# Shaping an antibody interface on ribonuclease P protein

A surface rich in lysine, arginine and asparagine poses a chemical problem: its charges and amides are already well served by water, and a binder must compensate for the water it displaces. Our site, on the ribonuclease P protein component from Butyrivibrio, combines such groups with strand residues that offer aliphatic and aromatic surface. The binder is an antibody Fv with chains VH and VL.

Target: MKSLRKSHEFKNVYNNGRSIADRYLVLYVWENKTQDSYLGISCSKKIGNSVVRHHFARLIREIVRLHEQMFNSGLNIVVVARSASKDADYHTLEDSFLKLMARAHLMQNSEQV

Starting Fv: VH: EVKLLESGPGLVAPSESLSITCTISGFDLSVASISWIRQPPGKGLEWLGVIWYNGNKNFNSLFKSRLSITRDNSKSQVFLEMDSLQTDDTAMYYCAKDMEHIGFDYWGQGTSVTVSS VL: EIVMTQSPKFMSTSIGDRVNITCKATQNVDDQVTWYQQKPGQSPQALIFLVDLQNTGVPARFTGSGSGTDFTLTINNVKSEDLADYFCLQDQQPPFTFGSGTKLEIK

Predicted starting complex, target first:
Amino acid sequence: MKSLRKSHEFKNVYNNGRSIADRYLVLYVWENKTQDSYLGISCSKKIGNSVVRHHFARLIREIVRLHEQMFNSGLNIVVVARSASKDADYHTLEDSFLKLMARAHLMQNSEQV
Amino acid sequence: EVKLLESGPGLVAPSESLSITCTISGFDLSVASISWIRQPPGKGLEWLGVIWYNGNKNFNSLFKSRLSITRDNSKSQVFLEMDSLQTDDTAMYYCAKDMEHIGFDYWGQGTSVTVSS
Amino acid sequence: EIVMTQSPKFMSTSIGDRVNITCKATQNVDDQVTWYQQKPGQSPQALIFLVDLQNTGVPARFTGSGSGTDFTLTINNVKSEDLADYFCLQDQQPPFTFGSGTKLEIK
């Protein structure tokens, strides 16, 4: 997935997208009417220092990289860290992210045959 | 820029009906949920109901028998109807963007409704 | 229906003080609590979502805490612009209910 970088790109997702959350993450998702998908990651300074925030972002990028073939196309996704994400490991965040995507009906149907 | 704007009658006679239109811009209503809230003068906030993104609705049981909430996605509008108004229905009426169990992130400026003979 | 009992109802404080406002739910609402600020003559504005997730542009001195049934909004280093009414909301289940509000006055 390509990256969202500018603040107006994040605002577009917050304003036009749907939101869903659990203990670890908030996802904002906007269907952009293209074939390309974009990922933004938001981690407040309240969550931790730059090392903690960079680690969170690296984990989210890896989760997305490993699973993006299963997502619907044309998604602008912003992943927002909640305070419980500070100490969450890869598998905890992976379970959270994939469950939220499934609950929002953003996963391709693997059983459609 | 996200914006919600309520438009209502201002003054309503007792026993008559209230009709308020919430016009939205800066987001796609067809995938959004809208809650209605009112605030009597000098008092707290009172949730009236919600129309969800899929068209389903929930109403506060105190008002359910006299409320209707509908939407027109093509006009980016949500409508609140309330029947049989009395003087204690005097309030500021708000529509708000509902993030579906995450809270309300944007509120309209509100429209004042006075129920008086 | 879930009742949100908010306290205090009224608080008079000085600039630089620390203020705590509490909401207690009659049953478990998980994390689905939002804190609102309503300045005189304005509509409510969200401060904190999901107990402790600060809304964009909200000063760091506003923090939230709690879980389940007990929730707190903390205002550190109170400033004159914090003169407002404050409300909690639960939206875990309909009917969604607000706390009765706290009027914060600055000396």

All structures and outcomes described here are model predictions, and none comes from an experiment. Numbering is sequential along each chain and follows no antibody scheme. Each mutant is compared with the parent sequence, the highest-ranked design up to that point.

At the start, VH Val2 and Tyr106 meet target Asn15, VH Val31, Tyr53 and Glu100 gather around target Arg18, and VH Ile102 lies along target Ser19 to Ala21. VL Asp31, Leu50, Asp52 and Leu53 cover a patch formed by target Lys46, Val80, Arg82 and Ser83.

## VH D98T

Replacing Asp98 of CDR-H3 with threonine gives a mutant that ranks better. Neither residue has a steady contact with the target. Elsewhere, VH Asp28 gains a backbone hydrogen bond to target Asn16, and VH Ile102 loses its packing against target Ile20. The benefit is presumably indirect, perhaps because removing a charge changes how the loop settles. D98T is carried forward.

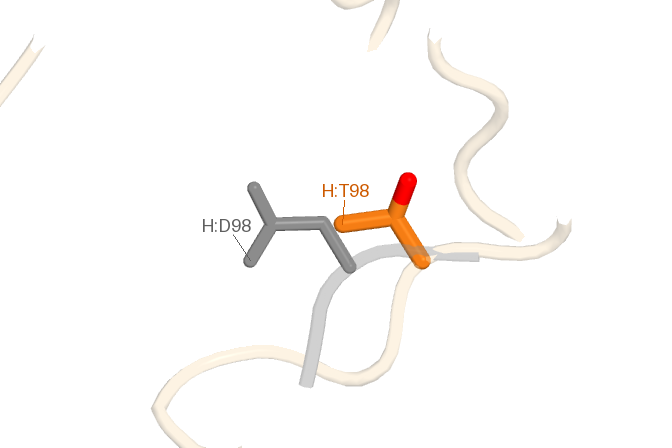
VH D98T, with the old side chain gray and the new one orange; target residues, blue in the close-ups, are too distant to appear here. In every panel, a dashed line is a polar contact in that particular model; some don't hold up in repeat predictions, and the text doesn't count them.

## VH V31N and I102L

Together, V31N in CDR-H1 and I102L in CDR-H3 come out ahead in the prediction. In the parent sequence, Val31 only grazes target Asn16; Asn31 lightly touches target Asn16, Arg18 and Trp30. Ile102 skims target Ser19, Val26 and Tyr28, whereas Leu102 packs against Ser19 and Tyr28.

Leucine branches one carbon farther from the backbone than isoleucine, which may suit this strand surface, but the credit cannot be divided between the substitutions. Both enter the parent sequence.

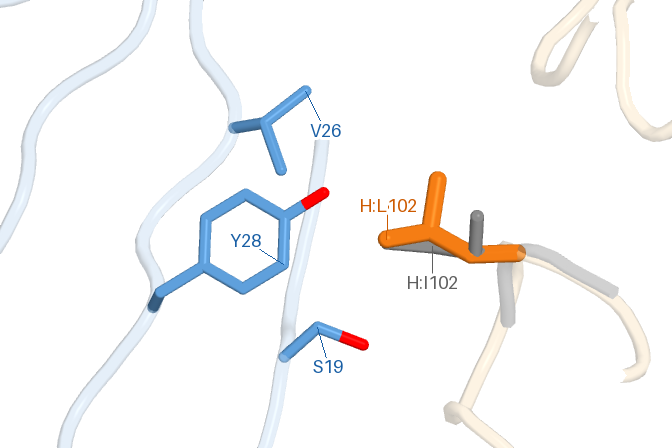
VH I102L with target Ser19, Val26 and Tyr28.

## VH Y53L

The CDR-H2 substitution Y53L ranks far worse. Tyr53 rests against target Arg18, and with leucine the model cannot place the Fv with confidence. An aromatic ring offers arginine a flat face for stacking and cation–π attraction, which leucine lacks, so losing the ring is a plausible cause. Tyr53 stays.

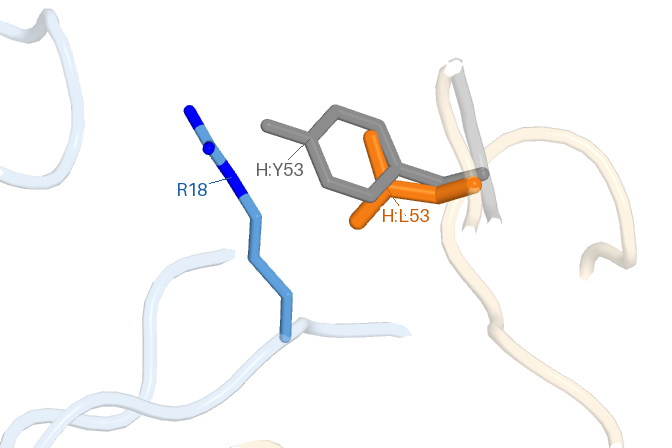
VH Y53L beside target Arg18.

## VH N31T

With N31T in CDR-H1, the design ranks lower. The light contacts of Asn31 with target Asn16, Arg18 and Trp30 give way to a hydrogen bond from Thr31 to the backbone of Asn16. These contacts do not explain the decline, although a new hydrogen bond often only replaces one to water. Asn31 is retained.

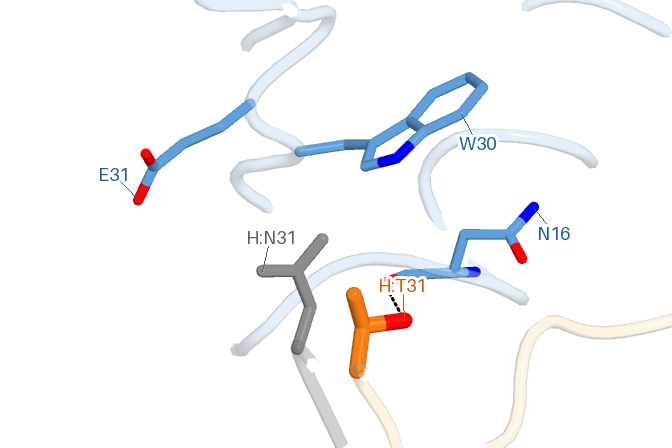
VH N31T with target Asn16, Trp30 and Glu31.

## VH M99T

M99T, in CDR-H3, is predicted to weaken binding. Met99 lies against target Tyr28, while the shorter threonine only brushes target Ser19. VH His101 gains packing against target Ala21, but two hydrogen bonds disappear: that from VH Lys97 to the backbone of target Asn15, and the backbone bond between VH Glu100 and target Ser19. A small, polar, β-branched residue may support this loop conformation poorly. The substitution is dropped.

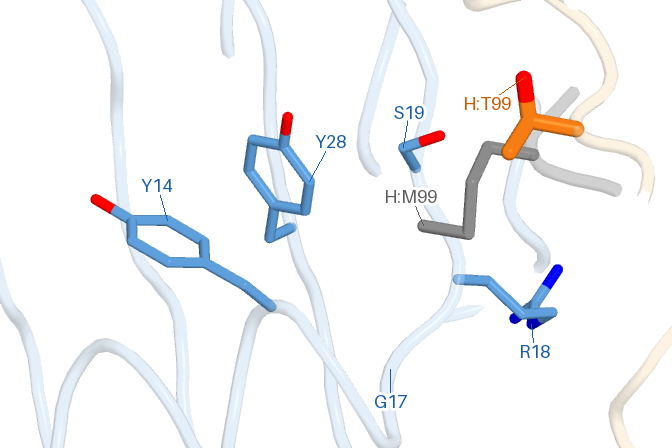
VH M99T with target Tyr14, Gly17, Arg18, Ser19 and Tyr28.

## VH M99L

M99L, at the same position, is predicted to strengthen binding. Where methionine packs against target Tyr28, leucine makes only glancing contacts with target Gly17, Ser19 and Tyr28. VH Leu102 also loses its packing against that tyrosine, and VL Asp52 loses its backbone hydrogen bond to target Lys46.

The contacts therefore do not account for the gain. Possibly leucine, nonpolar like methionine but less flexible, suits the loop itself. M99L joins the parent sequence.

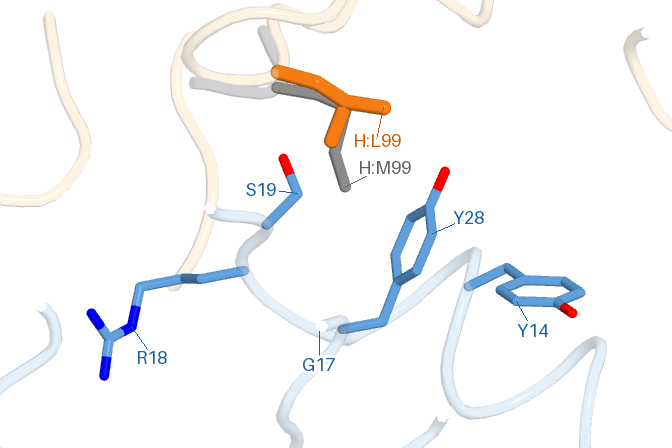
VH M99L with target Tyr14, Gly17, Arg18, Ser19 and Tyr28.

## VH K97Y and VL D52F

Combining K97Y in CDR-H3 with D52F in CDR-L2 leaves the mutant far behind in the prediction. In the parent sequence, VH Lys97 hydrogen-bonds to the backbone of target Asn15, and VL Asp52 to target Ser83. No reliable binding arrangement emerges for the mutant. Bulky rings may disrupt these polar contacts, though either substitution could be responsible. Neither is kept.

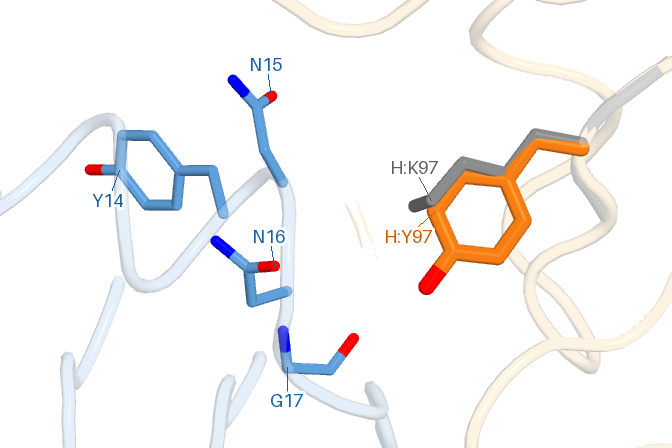
VH K97Y, laid onto the parent's pose, with target Tyr14, Asn15, Asn16 and Gly17.

## VH Y106F and VL D31A

The mutant carrying Y106F in CDR-H3 and D31A in CDR-L1 ranks far lower. VH Tyr106 both packs against and hydrogen-bonds to target Asn15; phenylalanine, lacking the hydroxyl, hardly reaches it. VL Asp31 forms a salt bridge with target Arg82, which alanine reduces to a faint touch. Each chain thus loses a polar interaction, and this mutant alone cannot tell us which matters more. The parent sequence stands.

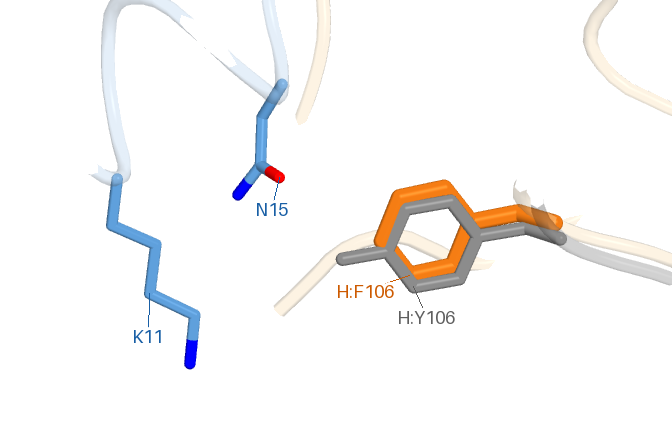
VH Y106F with target Lys11 and Asn15.

## VL L50F

In CDR-L2, L50F is predicted to weaken binding greatly. Leu50 packs against target Arg82. Phenylalanine keeps that packing, extends it to target Ala21 and Asp22, and adds a backbone hydrogen bond to Arg82, which also gains a salt bridge with VL Asp52.

Richer contacts do not explain such a fall. The larger ring may crowd the site or shield charged groups from water. Leu50 remains.

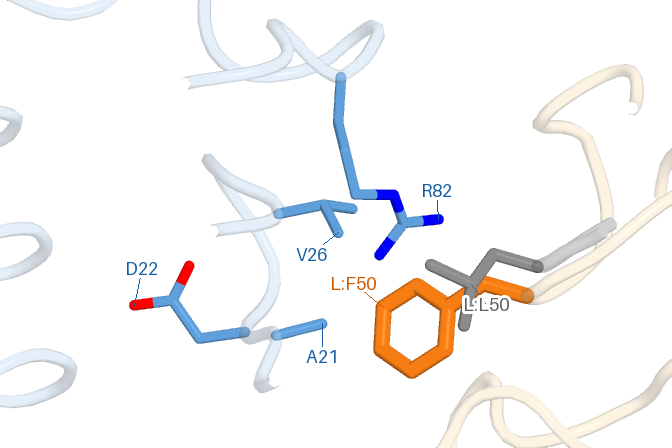
VL L50F with target Ala21, Asp22, Val26 and Arg82.

## VH F27W and Y53N

F27W in CDR-H1, paired with Y53N in CDR-H2, ranks much worse. Phe27 sits at the fringe of target Asn15 and Asn16, and tryptophan settles against Asn16. VH Leu102 also regains packing against target Tyr28. Asn53, however, scarcely meets target Arg18, where tyrosine packs. The pair does not isolate a cause, but agrees with Y53L in suggesting that the ring matters. Both substitutions are discarded.

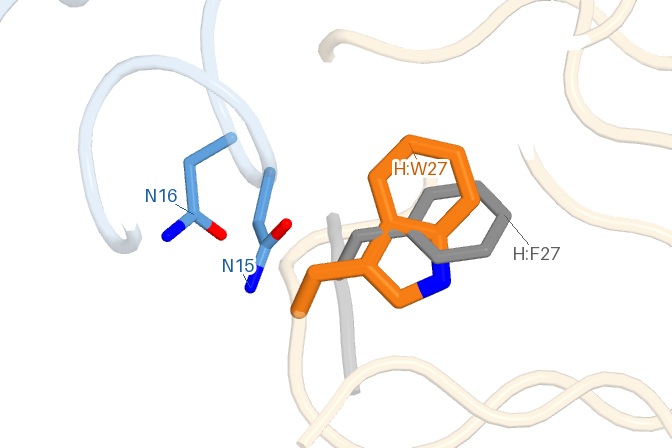
VH F27W with target Asn15 and Asn16.

## VH H101I and VL D31H

With H101I in CDR-H3 and D31H in CDR-L1, the prediction puts the design far behind. The model finds no trustworthy pose, so only the old contacts can guide us. VH His101 is in marginal contact with target Ala21 and Arg103, while VL Asp31 pairs with target Arg82. Histidine cannot supply that negative charge, making the salt bridge a suspect again, although H101I may contribute. The parent sequence is unchanged.

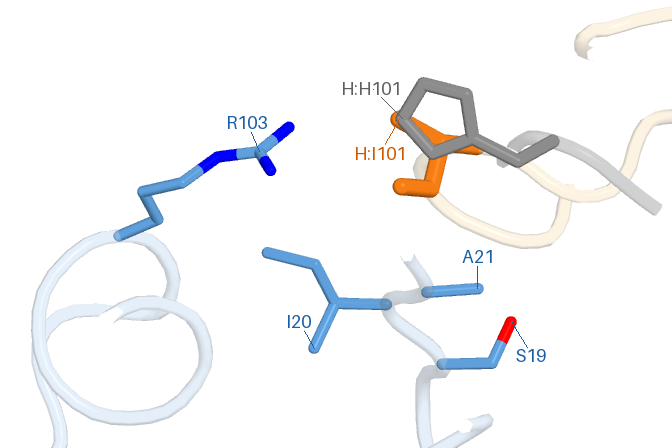
VH H101I with target Ser19, Ile20, Ala21 and Arg103.

## VH D28H and VL L53M

D28H in CDR-H1 and L53M in CDR-L2 together rank worse. VH Asp28 by now only grazes target Asn16, whereas His28 makes a backbone hydrogen bond to it. VL Leu53 packs against target Val80, but methionine lies against target Val26 instead, and VL Asp52 recovers its backbone bond to target Lys46. Leaving Val80 may cost more than the added bonds return, though the two effects are not separated. Neither substitution is adopted.

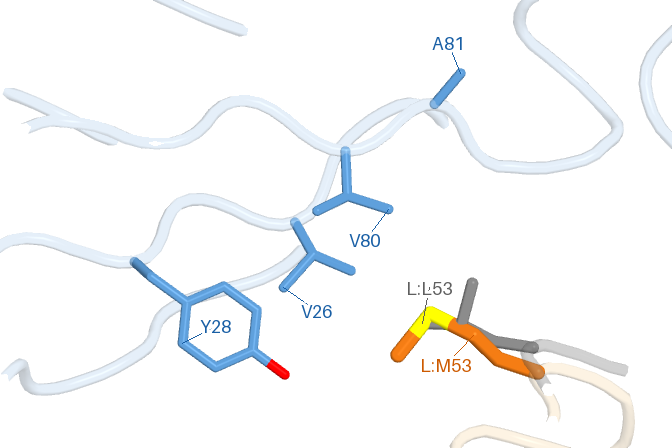
VL L53M with target Val26, Tyr28, Val80 and Ala81.

## VH L99S and E100Y

The adjacent CDR-H3 substitutions L99S and E100Y rank much lower. Of the light contacts made by Leu99, serine keeps only target Ser19. Tyr100 packs against target Ile20, replacing the backbone hydrogen bond between Glu100 and Ser19.

VH Leu102 gains packing against target Ser19 and Tyr28, but target Asn15 loses its bond to VH Lys97 and its packing with VH Tyr106, and VL Asp52 releases target Ser83. Such scattered losses suggest that this loop helps seat both chains. The pair is set aside.

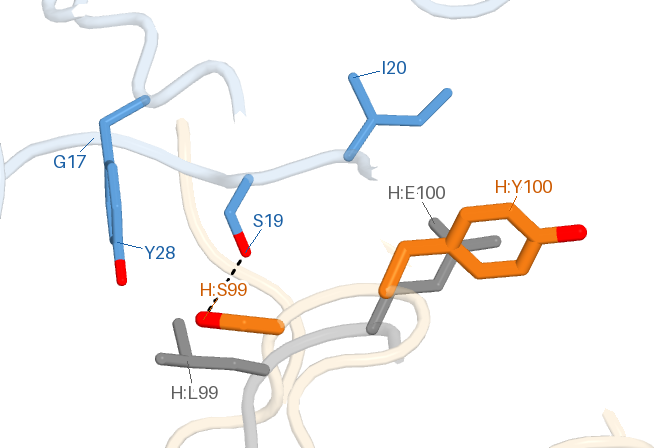
VH L99S and E100Y with target Gly17, Ser19, Ile20 and Tyr28.

## VH D28E and VL L50Q

Making D28E in CDR-H1 alongside L50Q in CDR-L2 is predicted to weaken binding. VH Glu28 loses even the slight contact of aspartate with target Asn16. VL Gln50 trades leucine's packing against target Arg82 for a backbone hydrogen bond to target Ser44.

The pose also shifts. VH Tyr53 leaves target Arg18 to bond with the backbone of Ser19, while VH Asn31 engages target Asn16 and Arg18. VH Lys97 and Glu100 lose their hydrogen bonds. The rearranged interface appears to be a poorer fit, and neither substitution is retained.

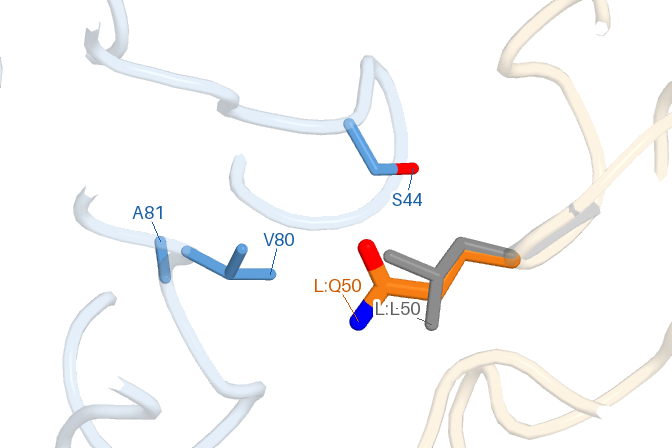
VL L50Q, with the parent laid onto the new pose, near target Ser44, Val80 and Ala81.

## VH Y106R

Y106R in CDR-H3 ranks about level with the parent sequence. Arginine only brushes target Asn15, giving up tyrosine's hydrogen bond and packing, while VH His101 gains a bond to the backbone of target Ala21. That gain may compensate, or the tyrosine contacts may be dispensable. The latter would point toward VL D31A as the costlier partner of Y106F, without proving it. Tyr106 is kept.

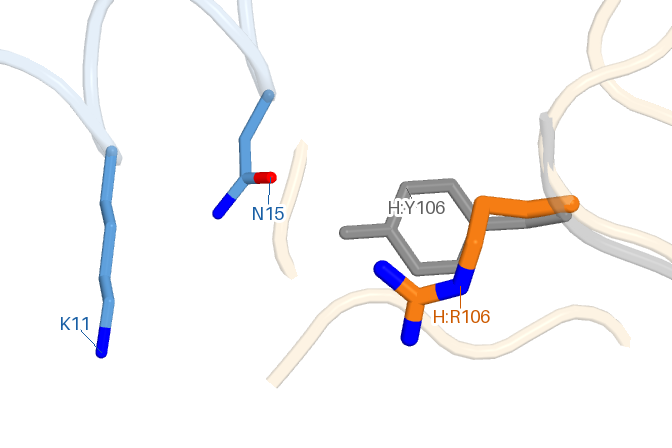
VH Y106R with target Lys11 and Asn15.

## VH L99K and L102M

The CDR-H3 pair L99K and L102M comes out far behind in the prediction. Both leucines touch the target only lightly. Lys99 bonds to the backbone of target Tyr14 and packs against Tyr28, and Met102 lies against target Val26 and Tyr28. Meanwhile VH Glu100 loses its backbone bond to target Ser19, and VH Tyr106 its packing against target Asn15. Partly burying a positive charge near a basic surface may be costly, though methionine's share is unknown. Both leucines stay.

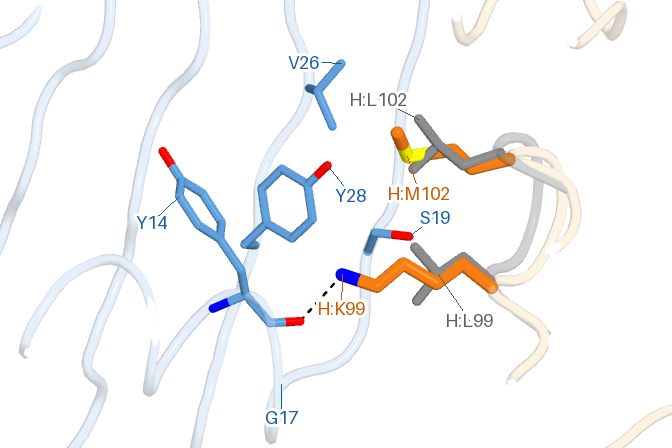
VH L99K and L102M with target Tyr14, Gly17, Ser19, Val26 and Tyr28.

## VL L53E

On its own, L53E in CDR-L2 ranks far worse. Leucine's packing against target Val80 is exchanged for a salt bridge to target Lys46. VL Asp52 switches from target Ser83 to a backbone bond with Lys46, and VH Leu102 gains packing against target Ser19 and Tyr28. As in the mutant containing L53M, leaving Val80 accompanies a decline, suggesting that this nonpolar contact is worth more than the new charge pair. Leu53 is preserved.

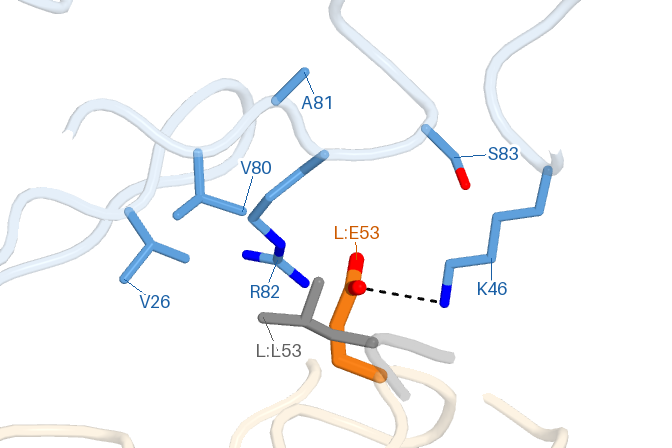
VL L53E with target Val26, Lys46, Val80, Ala81, Arg82 and Ser83.

## VH L99Q and E100Y

Pairing L99Q with E100Y in CDR-H3 gives a mutant that ranks lower. In place of leucine's light contacts, Gln99 hydrogen-bonds to the backbones of target Gly17 and Ser19 and to the Ser19 side chain. Tyr100 merely skims Ser19, losing the backbone bond made by Glu100. The decline is smaller than with L99S and E100Y, so glutamine seems better tolerated than serine in this background, perhaps through those bonds. The parent sequence is retained.

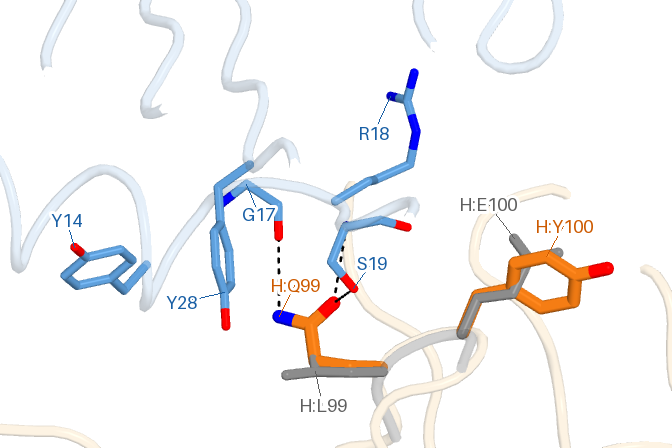
VH L99Q and E100Y with target Tyr14, Gly17, Arg18, Ser19 and Tyr28.

## The resulting design

The best design overall carries VH V31N, D98T, M99L and I102L, with VL unchanged. It ranks far better than the starting Fv, and its interface is predicted with moderate confidence.

Final Fv: VH: EVKLLESGPGLVAPSESLSITCTISGFDLSNASISWIRQPPGKGLEWLGVIWYNGNKNFNSLFKSRLSITRDNSKSQVFLEMDSLQTDDTAMYYCAKTLEHLGFDYWGQGTSVTVSS VL: EIVMTQSPKFMSTSIGDRVNITCKATQNVDDQVTWYQQKPGQSPQALIFLVDLQNTGVPARFTGSGSGTDFTLTINNVKSEDLADYFCLQDQQPPFTFGSGTKLEIK

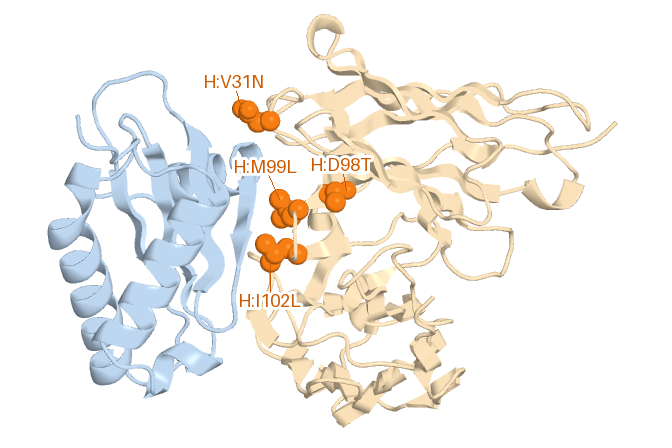
The final complex, with the target pale blue, the binder pale orange and the side chains that differ from the start as orange spheres.

## What this target asks of a binder

The predictions favor an aromatic ring at VH 53 against target Arg18, and leucines at VL 50 and VL 53 against target Arg82 and Val80. Single substitutions support each of these. They also appear to favor an acid at VL 31 for target Arg82, and hydrogen bonds from VH Lys97 to the backbone of target Asn15 and from VL Asp52 to target Ser83, although that evidence comes from paired substitutions. VH Val2 and Tyr106 lie against target Asn15, with arginine tolerated at 106.

Within CDR-H3, the predictions prefer threonine to aspartate at VH 98, and leucine to methionine or threonine at VH 99. VH Leu102 and Asn31 are favored as a pair, and Asn31 outranks threonine. The modelled backbone bond between VH Glu100 and target Ser19 also seems worth preserving.

The changes to avoid, by these predictions, are removing the ring at VH 53, placing polar or charged residues at VH 99 or the two VL leucines, and enlarging VL 50 to phenylalanine. Added contacts alone are a poor guide: several mutants gain hydrogen bonds, packing or salt bridges and still rank lower.